Researcher: The target is a tubby C-terminal domain-like protein from Bacillaceae: MEDFDYYYEMLVNVNSKTEQVVFNDRLEKMYTLKRFNDNIIDKILAYREPKSCVNILLRDEVGNSQVTVTESWSFKRKFKIKSQAAAKPISAKANPQRFEVRLGRETYSIVKSDDSIRIVYKDNQKVLESRIKRKGLSLNHYIKIYNQEIDTKLAIACLHTFIIAY

The starting nanobody, numbered sequentially along its chain, is: QVQLQESGGGLVQAGGSLRLSCAASGTISDFILMGWYRQAPGKERELVAGIRSSGSPVYADSVKGRFTISRDNAKNTVYLQMNSLKPEDTAVYYCAVVVFSGGRSNLPPAYWGQGTQVTVSS

Modelled complex:
């Protein structure tokens, strides 16, 4: 029994390249999320280790790319983020408990509270909560916004990346 | 399998009120939203009001403050109280139960009623 501002279903198979539709609280299509392989080496590695080499594309309702998250080749998990809302490169780093994004002077932190809950902080203020419930072969993802001044597209793309990676 | 029966539509003067009812037969185990959509001539079907599985209501901006949705869980019935009606509210109103898609990219599937006409004259 979950309240939400955004909602989407994803398959329990995290390596799936199936496009997921993100709906608002009126169930209008807002975005799509899709995992992709950046190259053939990433494709092979992701096949063997589905939580590795995570690359995510978020598109708007008409299909225009808005946010692209690509995992960089590094010993620690690092990501490059391209956003239509930002002119400068965005970087992120992650471990099993946190996904941290630096956006100019602002810092967004996604914190794993437990297996089903992620909390997004903007400069230590809670701005968004994500809850995940399993329903058969899908995971139902409920997103509630607590601060309207967030970059929702960036937050959703990064949340999805974090869920797949960990 | 769910069957939905709407009632309460009709003709009303601007500023008036109507109450729509939707009775669901069958078992409703899991749903995203239960409520009302409308379709005016030449327009796409749009959500008017819904109750999410949490019990939280959601309303289209055009009806906030004028319409109230409620649910009687014991009778599997959803009500839409429509106050301060305007000619722009004229449409066929459909009861719907929106369910999980299983990860598909299209609109979530729904069970639909046959619709009830609401006409608001000025």

Modeller: All structures and outcomes here are computed predictions, with no binding measured.

Researcher: What does Arg52Lys in the nanobody's CDR2 do?

Modeller: Predicted binding is much stronger. Arg52 forms a salt bridge with the target's Asp3 and rests against its Phe4, hydrogen bonding to that residue's backbone. Lysine keeps all this and adds a salt bridge to the target's Asp25, though it sits near the target's positive Lys144. Its compact charged tip may fit better between the acidic residues. This design becomes the parent.

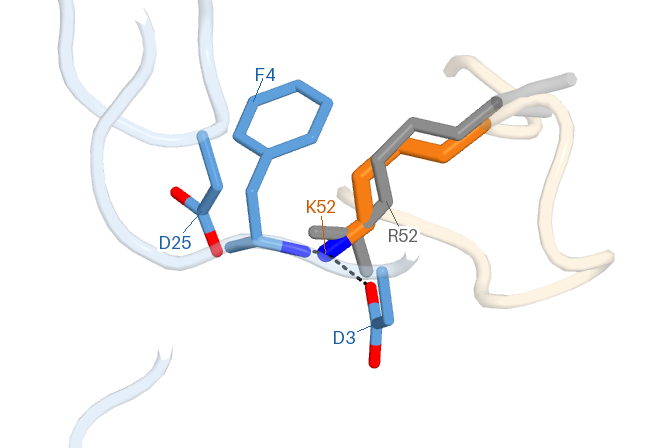
Arg52Lys with the target's Asp3, Phe4 and Asp25, showing the old side chain in gray, the new in orange and target residues in blue. In every panel, a dashed line is a polar contact in that particular model; the text goes by what most predictions agree on, which may be fewer bonds.

Researcher: How about Ile32His+Ser101Ala+Gly102Ser, in CDR1 and CDR3?

Modeller: It is expected to hurt badly. In the parent, Ile32 lies against the target's Phe4, Tyr7 and Leu27, while Ser101 and Gly102 hydrogen bond to its Glu9. The mutant cannot be placed reliably, so its contacts are unknown. A more polar residue on a greasy patch and the loss of a hydroxyl are both plausible causes. The parent stays.

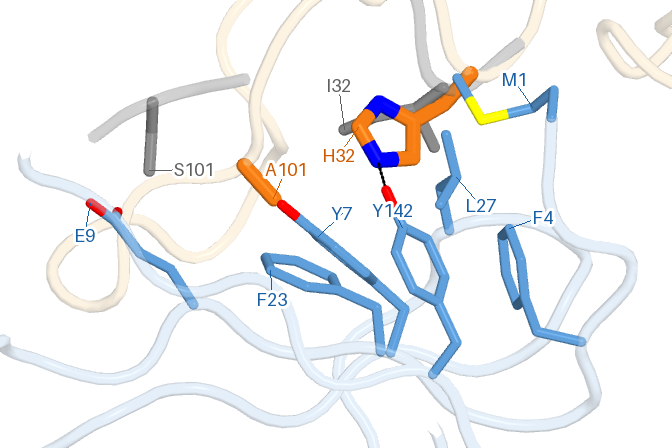
Ile32His and Ser101Ala, with target residues including Phe4, Tyr7, Glu9 and Leu27.

Researcher: And Ile32Leu alone?

Modeller: That is predicted to strengthen binding. Leucine meets the same target residues as isoleucine, Phe4, Tyr7 and Leu27, so the contacts do not explain the gain. Moving the branch farther from the backbone may improve the hydrophobic fit. Leu32 is carried forward.

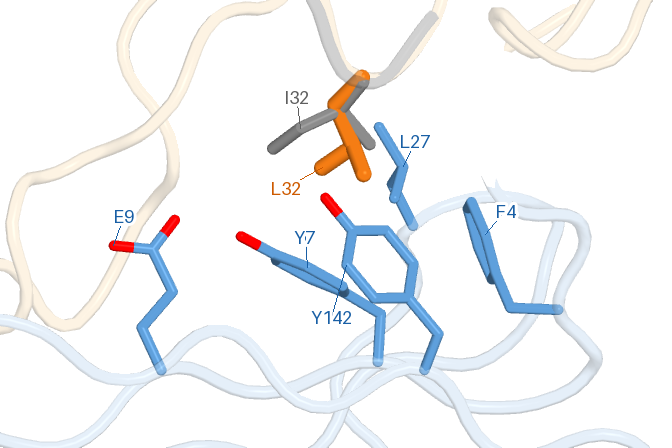
Ile32Leu with the target's Phe4, Tyr7, Glu9, Leu27 and Tyr142.

Researcher: The next step is Ser101Arg in CDR3.

Modeller: Predicted binding is much weaker. Ser101 hydrogen bonds to Glu9, on a target strand, through both backbone and side chain. Arginine only grazes that glutamate, despite its opposite charge. The nanobody's Pro108 also leaves the target's Phe23, while its Phe100 gains contact with the target's Asn140 and Tyr142. The loop seems to shift, suggesting that hydrogen bond geometry matters more here than charge. Serine stays.

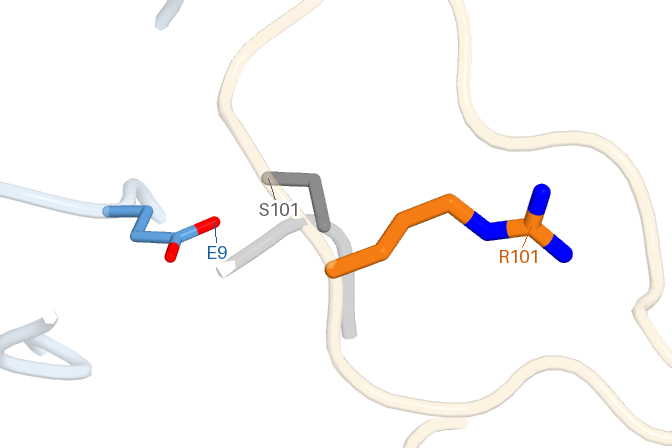
Ser101Arg with the target's Glu9.

Researcher: What about Val98Ile, also in CDR3?

Modeller: It is predicted to be harmless, with no real gain. Both side chains lie against the target's Leu27, and the extra carbon finds no new partner. The parent keeps valine.

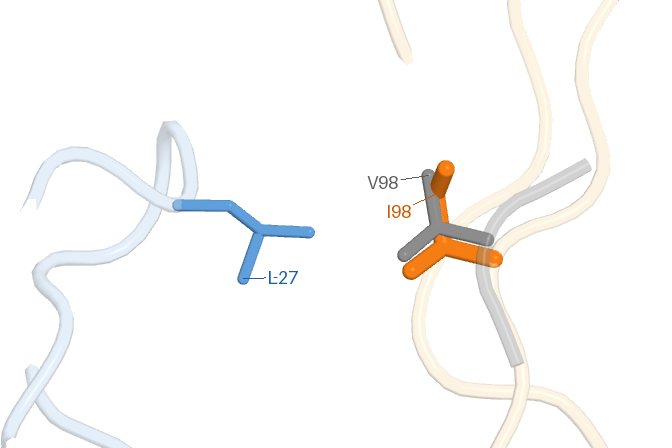
Val98Ile with the target's Leu27.

Researcher: What happens with Gly102Asn?

Modeller: Predicted binding is about the same. Asparagine retains glycine's backbone hydrogen bond to the target's Glu9, although the neighbouring Gly103 loses its own. Position 102 can apparently take a side chain, and the bond from Gly103 looks dispensable here. The mutation is not kept.

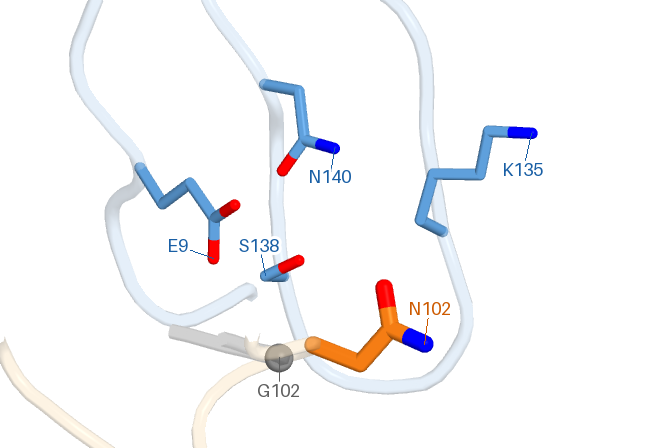
Gly102Asn with the target's Glu9, Lys135, Ser138 and Asn140.

Researcher: And Ser56Leu in CDR2?

Modeller: This is expected neither to help nor to hurt. Serine's hydrogen bond to the target's Asp3 gives way to simple contact between leucine and that residue. Either the bond contributes little or the new packing offsets its loss. The parent is unchanged.

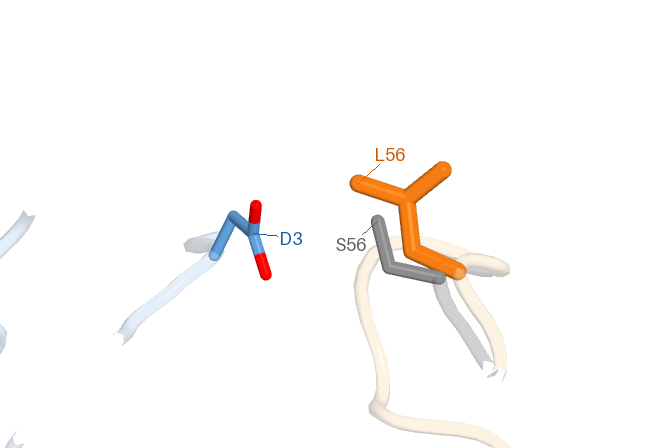
Ser56Leu with the target's Asp3.

Researcher: How does Asp30Trp in CDR1 fare?

Modeller: It is predicted to weaken binding sharply. Asp30 forms a salt bridge with the target's Lys135, whereas tryptophan leans on the target's Met1. The nanobody's Leu32 also loses the target's Phe4, and its Phe100 trades Lys135 for Asn140. Added hydrophobic surface seems a poor exchange for the charge pair and the packing around it. Asp30 remains.

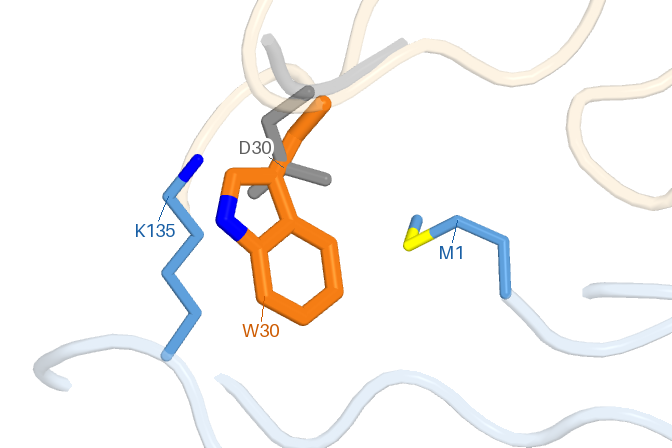
Asp30Trp with the target's Met1 and Lys135.

Researcher: What about Phe100Pro+Leu107Pro+Pro108Leu, all in CDR3?

Modeller: Together they are expected to help. Phe100 lies against the target's Tyr7 and Lys135, while Pro100 only brushes Tyr7, Glu9 and Asn140. Position 107 gives up a faint contact with the target's Phe23. Leu108 keeps the old proline's contact with Phe23 and also reaches the target's Leu27, and the nanobody's Ser105 gains a hydrogen bond to the backbone of the target's Val21.

Relocating the prolines may shape the loop so that leucine covers more hydrophobic surface, but no single mutation can be credited. All three enter the parent.

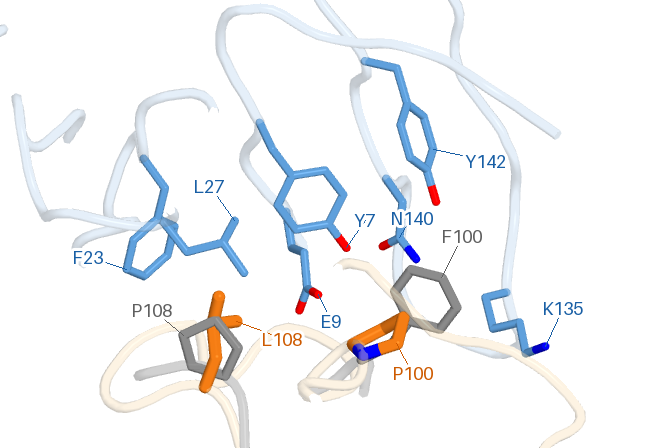
Phe100Pro and Pro108Leu, with target residues including Tyr7, Phe23, Leu27 and Lys135.

Researcher: What does Val58Arg+Gly102Gln+Leu108His do to that parent?

Modeller: The combination is predicted to be very harmful. In CDR2, Arg58 keeps valine's contacts with the target's Asp25 and Arg26 and adds a salt bridge to Asp25. However, Gln102 swaps the backbone bond to the target's Glu9 for contact with Lys135, and His108 has no stable partner where leucine covered the target's Phe23 and Leu27.

The nanobody's Ser105 and Asn106 also leave the target's Val21, as Asn106 and Pro107 meet Phe23. This CDR3 rearrangement probably outweighs the new salt bridge. None of the mutations is retained.

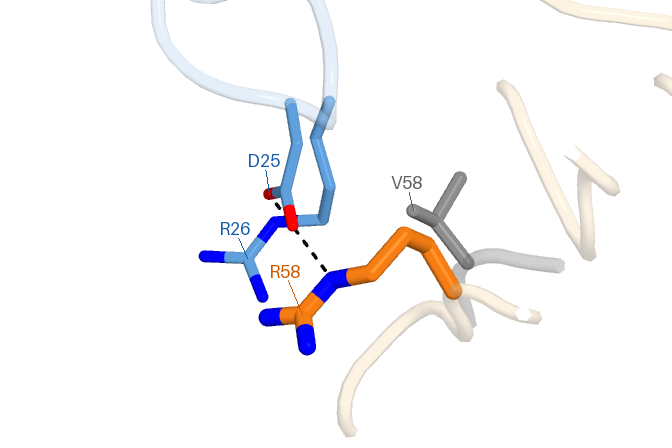
Val58Arg with the target's Asp25 and Arg26.

Researcher: And Ser54Asp+Ser56Asn+Gly102Ser?

Modeller: Predicted binding is weaker. Both CDR2 serines lose their hydrogen bonds to the target's Asp3. Asp54 puts a negative charge beside that aspartate and against the target's Glu2, while Asn56 hardly reaches Asp3. In CDR3, Ser102 lacks glycine's bond to the target's Glu9, and Ser105 loses its bond to Val21. Charge repulsion is a likely contributor, though it is not tested alone. The parent stands.

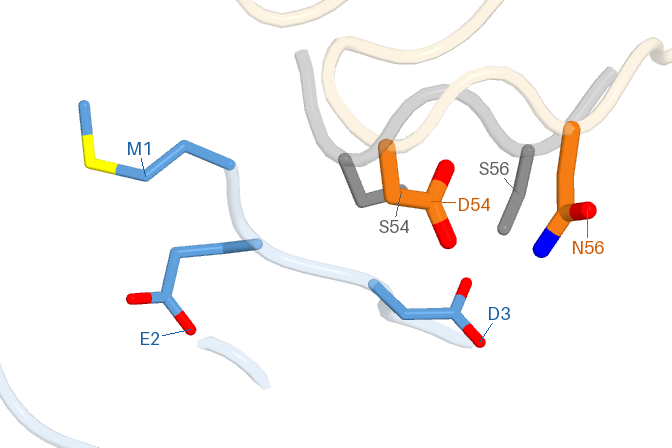
Ser54Asp and Ser56Asn with the target's Met1, Glu2 and Asp3.

Researcher: How about Leu32Phe+Pro100Leu+Asn106Leu?

Modeller: That is expected to hurt a great deal. Leu32 lies against the target's Tyr7 and Tyr142 in this parent, whereas Phe32 meets Phe4, Tyr7 and Leu27. Leu100 makes firmer contact with Tyr7 than proline and bonds through its backbone to the target's Lys135. Position 106 moves from the target's Val21 to Phe23.

Meanwhile, the nanobody's Ser101 and Gly102 lose their hydrogen bonds to the target's Glu9. The new packing seems to pull the loop from that anchor, and the set is dropped.

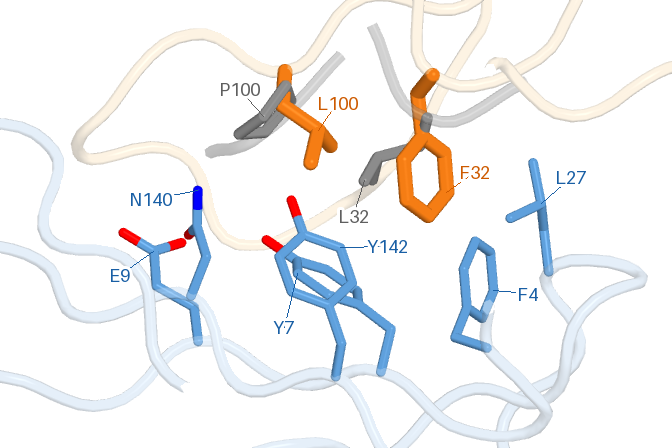
Leu32Phe and Pro100Leu, with target residues including Phe4, Tyr7, Glu9 and Leu27.

Researcher: What comes of Ser56Asn+Ser101Val+Gly103Tyr?

Modeller: This step is predicted to weaken binding. Asn56 preserves the hydrogen bond to the target's Asp3. Tyr103 exchanges glycine's bond to Glu9 for contact with the target's Met10, Leu11 and Thr18, hydrogen bonding to the threonine. Val101 loses serine's bonds to Glu9, and Ser105 lets go of the target's Val21. Again, new surface does not appear to replace the hold on Glu9. The parent is kept.

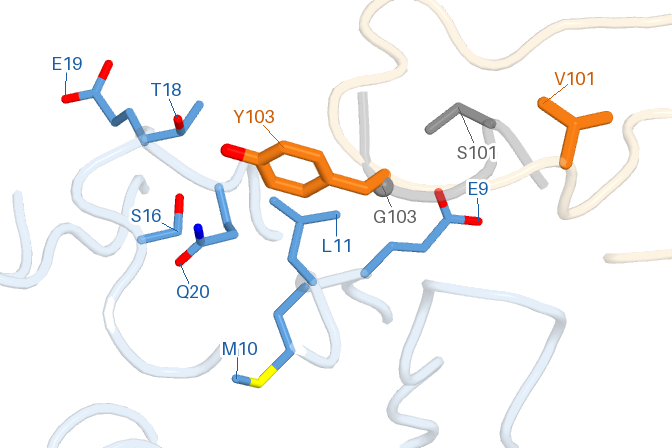
Gly103Tyr and Ser101Val, with target residues including Glu9, Met10, Leu11 and Thr18.

Researcher: And Ser53Thr+Tyr59Phe+Ser105Gly?

Modeller: Predicted binding is essentially unchanged. In CDR2, Thr53 touches the target's Met1 as serine does, and Phe59 makes a backbone hydrogen bond to the target's Arg26, which tyrosine only skims. Gly105 loses the bond to the target's Val21 and just brushes Phe23. These effects may be small or may cancel. The mutations are not adopted.

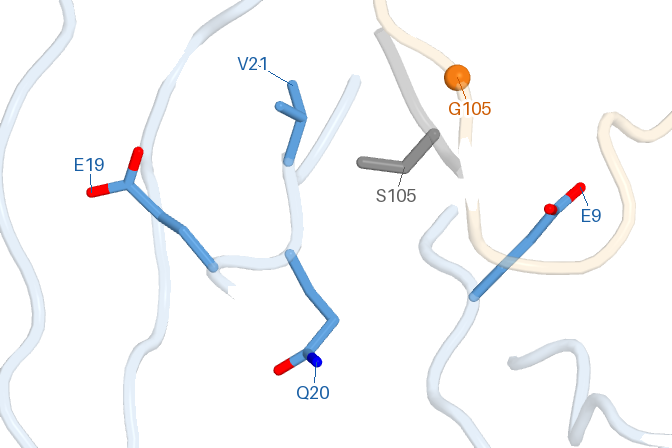
Ser105Gly with the target's Glu9, Glu19, Gln20 and Val21.

Researcher: What about Asp30Asn+Leu32Phe+Pro100Leu?

Modeller: Predicted binding is far weaker, and no trustworthy complex emerges. Asparagine lacks the charge that pairs Asp30 with the target's Lys135. The other mutations replace Leu32, beside the target's Tyr7 and Tyr142, and the lightly engaged Pro100. That pair also appears in an earlier unfavorable set, so the lost charge cannot be singled out. The parent stays.

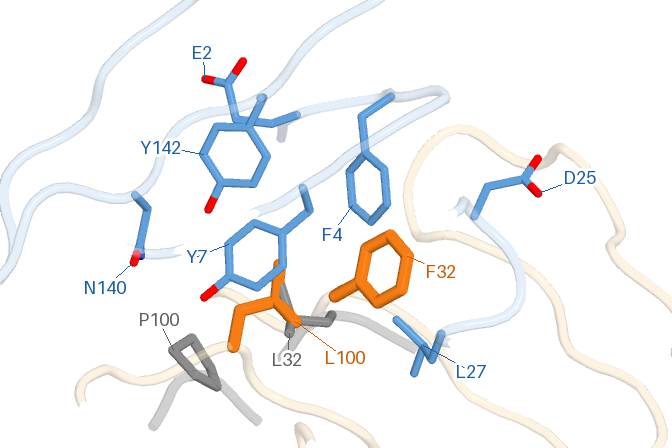
Leu32Phe and Pro100Leu, with target residues including Phe4, Tyr7, Leu27 and Tyr142.

Researcher: Which design is best overall?

Modeller: The one carrying Ile32Leu+Arg52Lys+Phe100Pro+Leu107Pro+Pro108Leu. Its interface is modelled with confidence, and its predicted binding is much stronger than the starting nanobody's.

Its sequence is: QVQLQESGGGLVQAGGSLRLSCAASGTISDFLLMGWYRQAPGKERELVAGIKSSGSPVYADSVKGRFTISRDNAKNTVYLQMNSLKPEDTAVYYCAVVVPSGGRSNPLPAYWGQGTQVTVSS

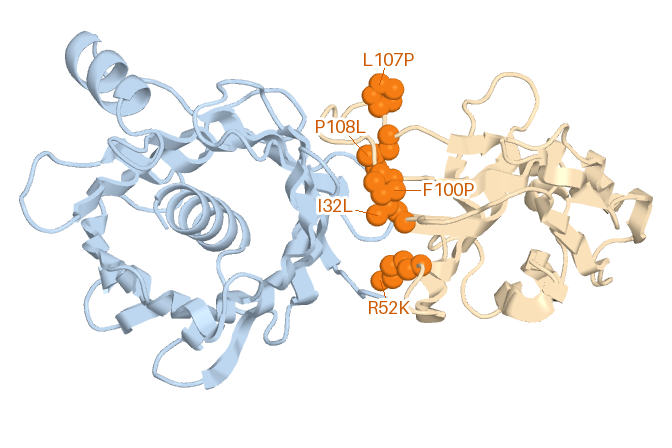
The whole final complex, with the target pale blue, the nanobody pale orange and side chains that differ from the start as orange spheres.

Researcher: What does this target want from a binder?

Modeller: The predictions favor a CDR3 that hydrogen bonds to the target's Glu9 through Ser101 and the neighbouring backbone. They also favor complementary charges, with the nanobody's Asp30 at the target's Lys135 and its Lys52 at Asp3. The lysine's extra bridge to Asp25 is absent from the final model. Aliphatic side chains suit the hydrophobic surface: the nanobody's Leu32 against Tyr7 and Tyr142, its Leu108 against Phe23 and Leu27, and its Val98 against Leu27. Pro100 and Pro107 are favored as a set with Leu108.

Nanobody positions 56 and 98 tolerate the single substitutions tried, and 102 accepts asparagine. The predictions argue against arginine at 101 and tryptophan at 30. Less certainly, since the evidence comes from combined mutations, they disfavor acid at 54, rings at 32, histidine at 108, and extra packing gained at the expense of the hydrogen bonds to the target's Glu9.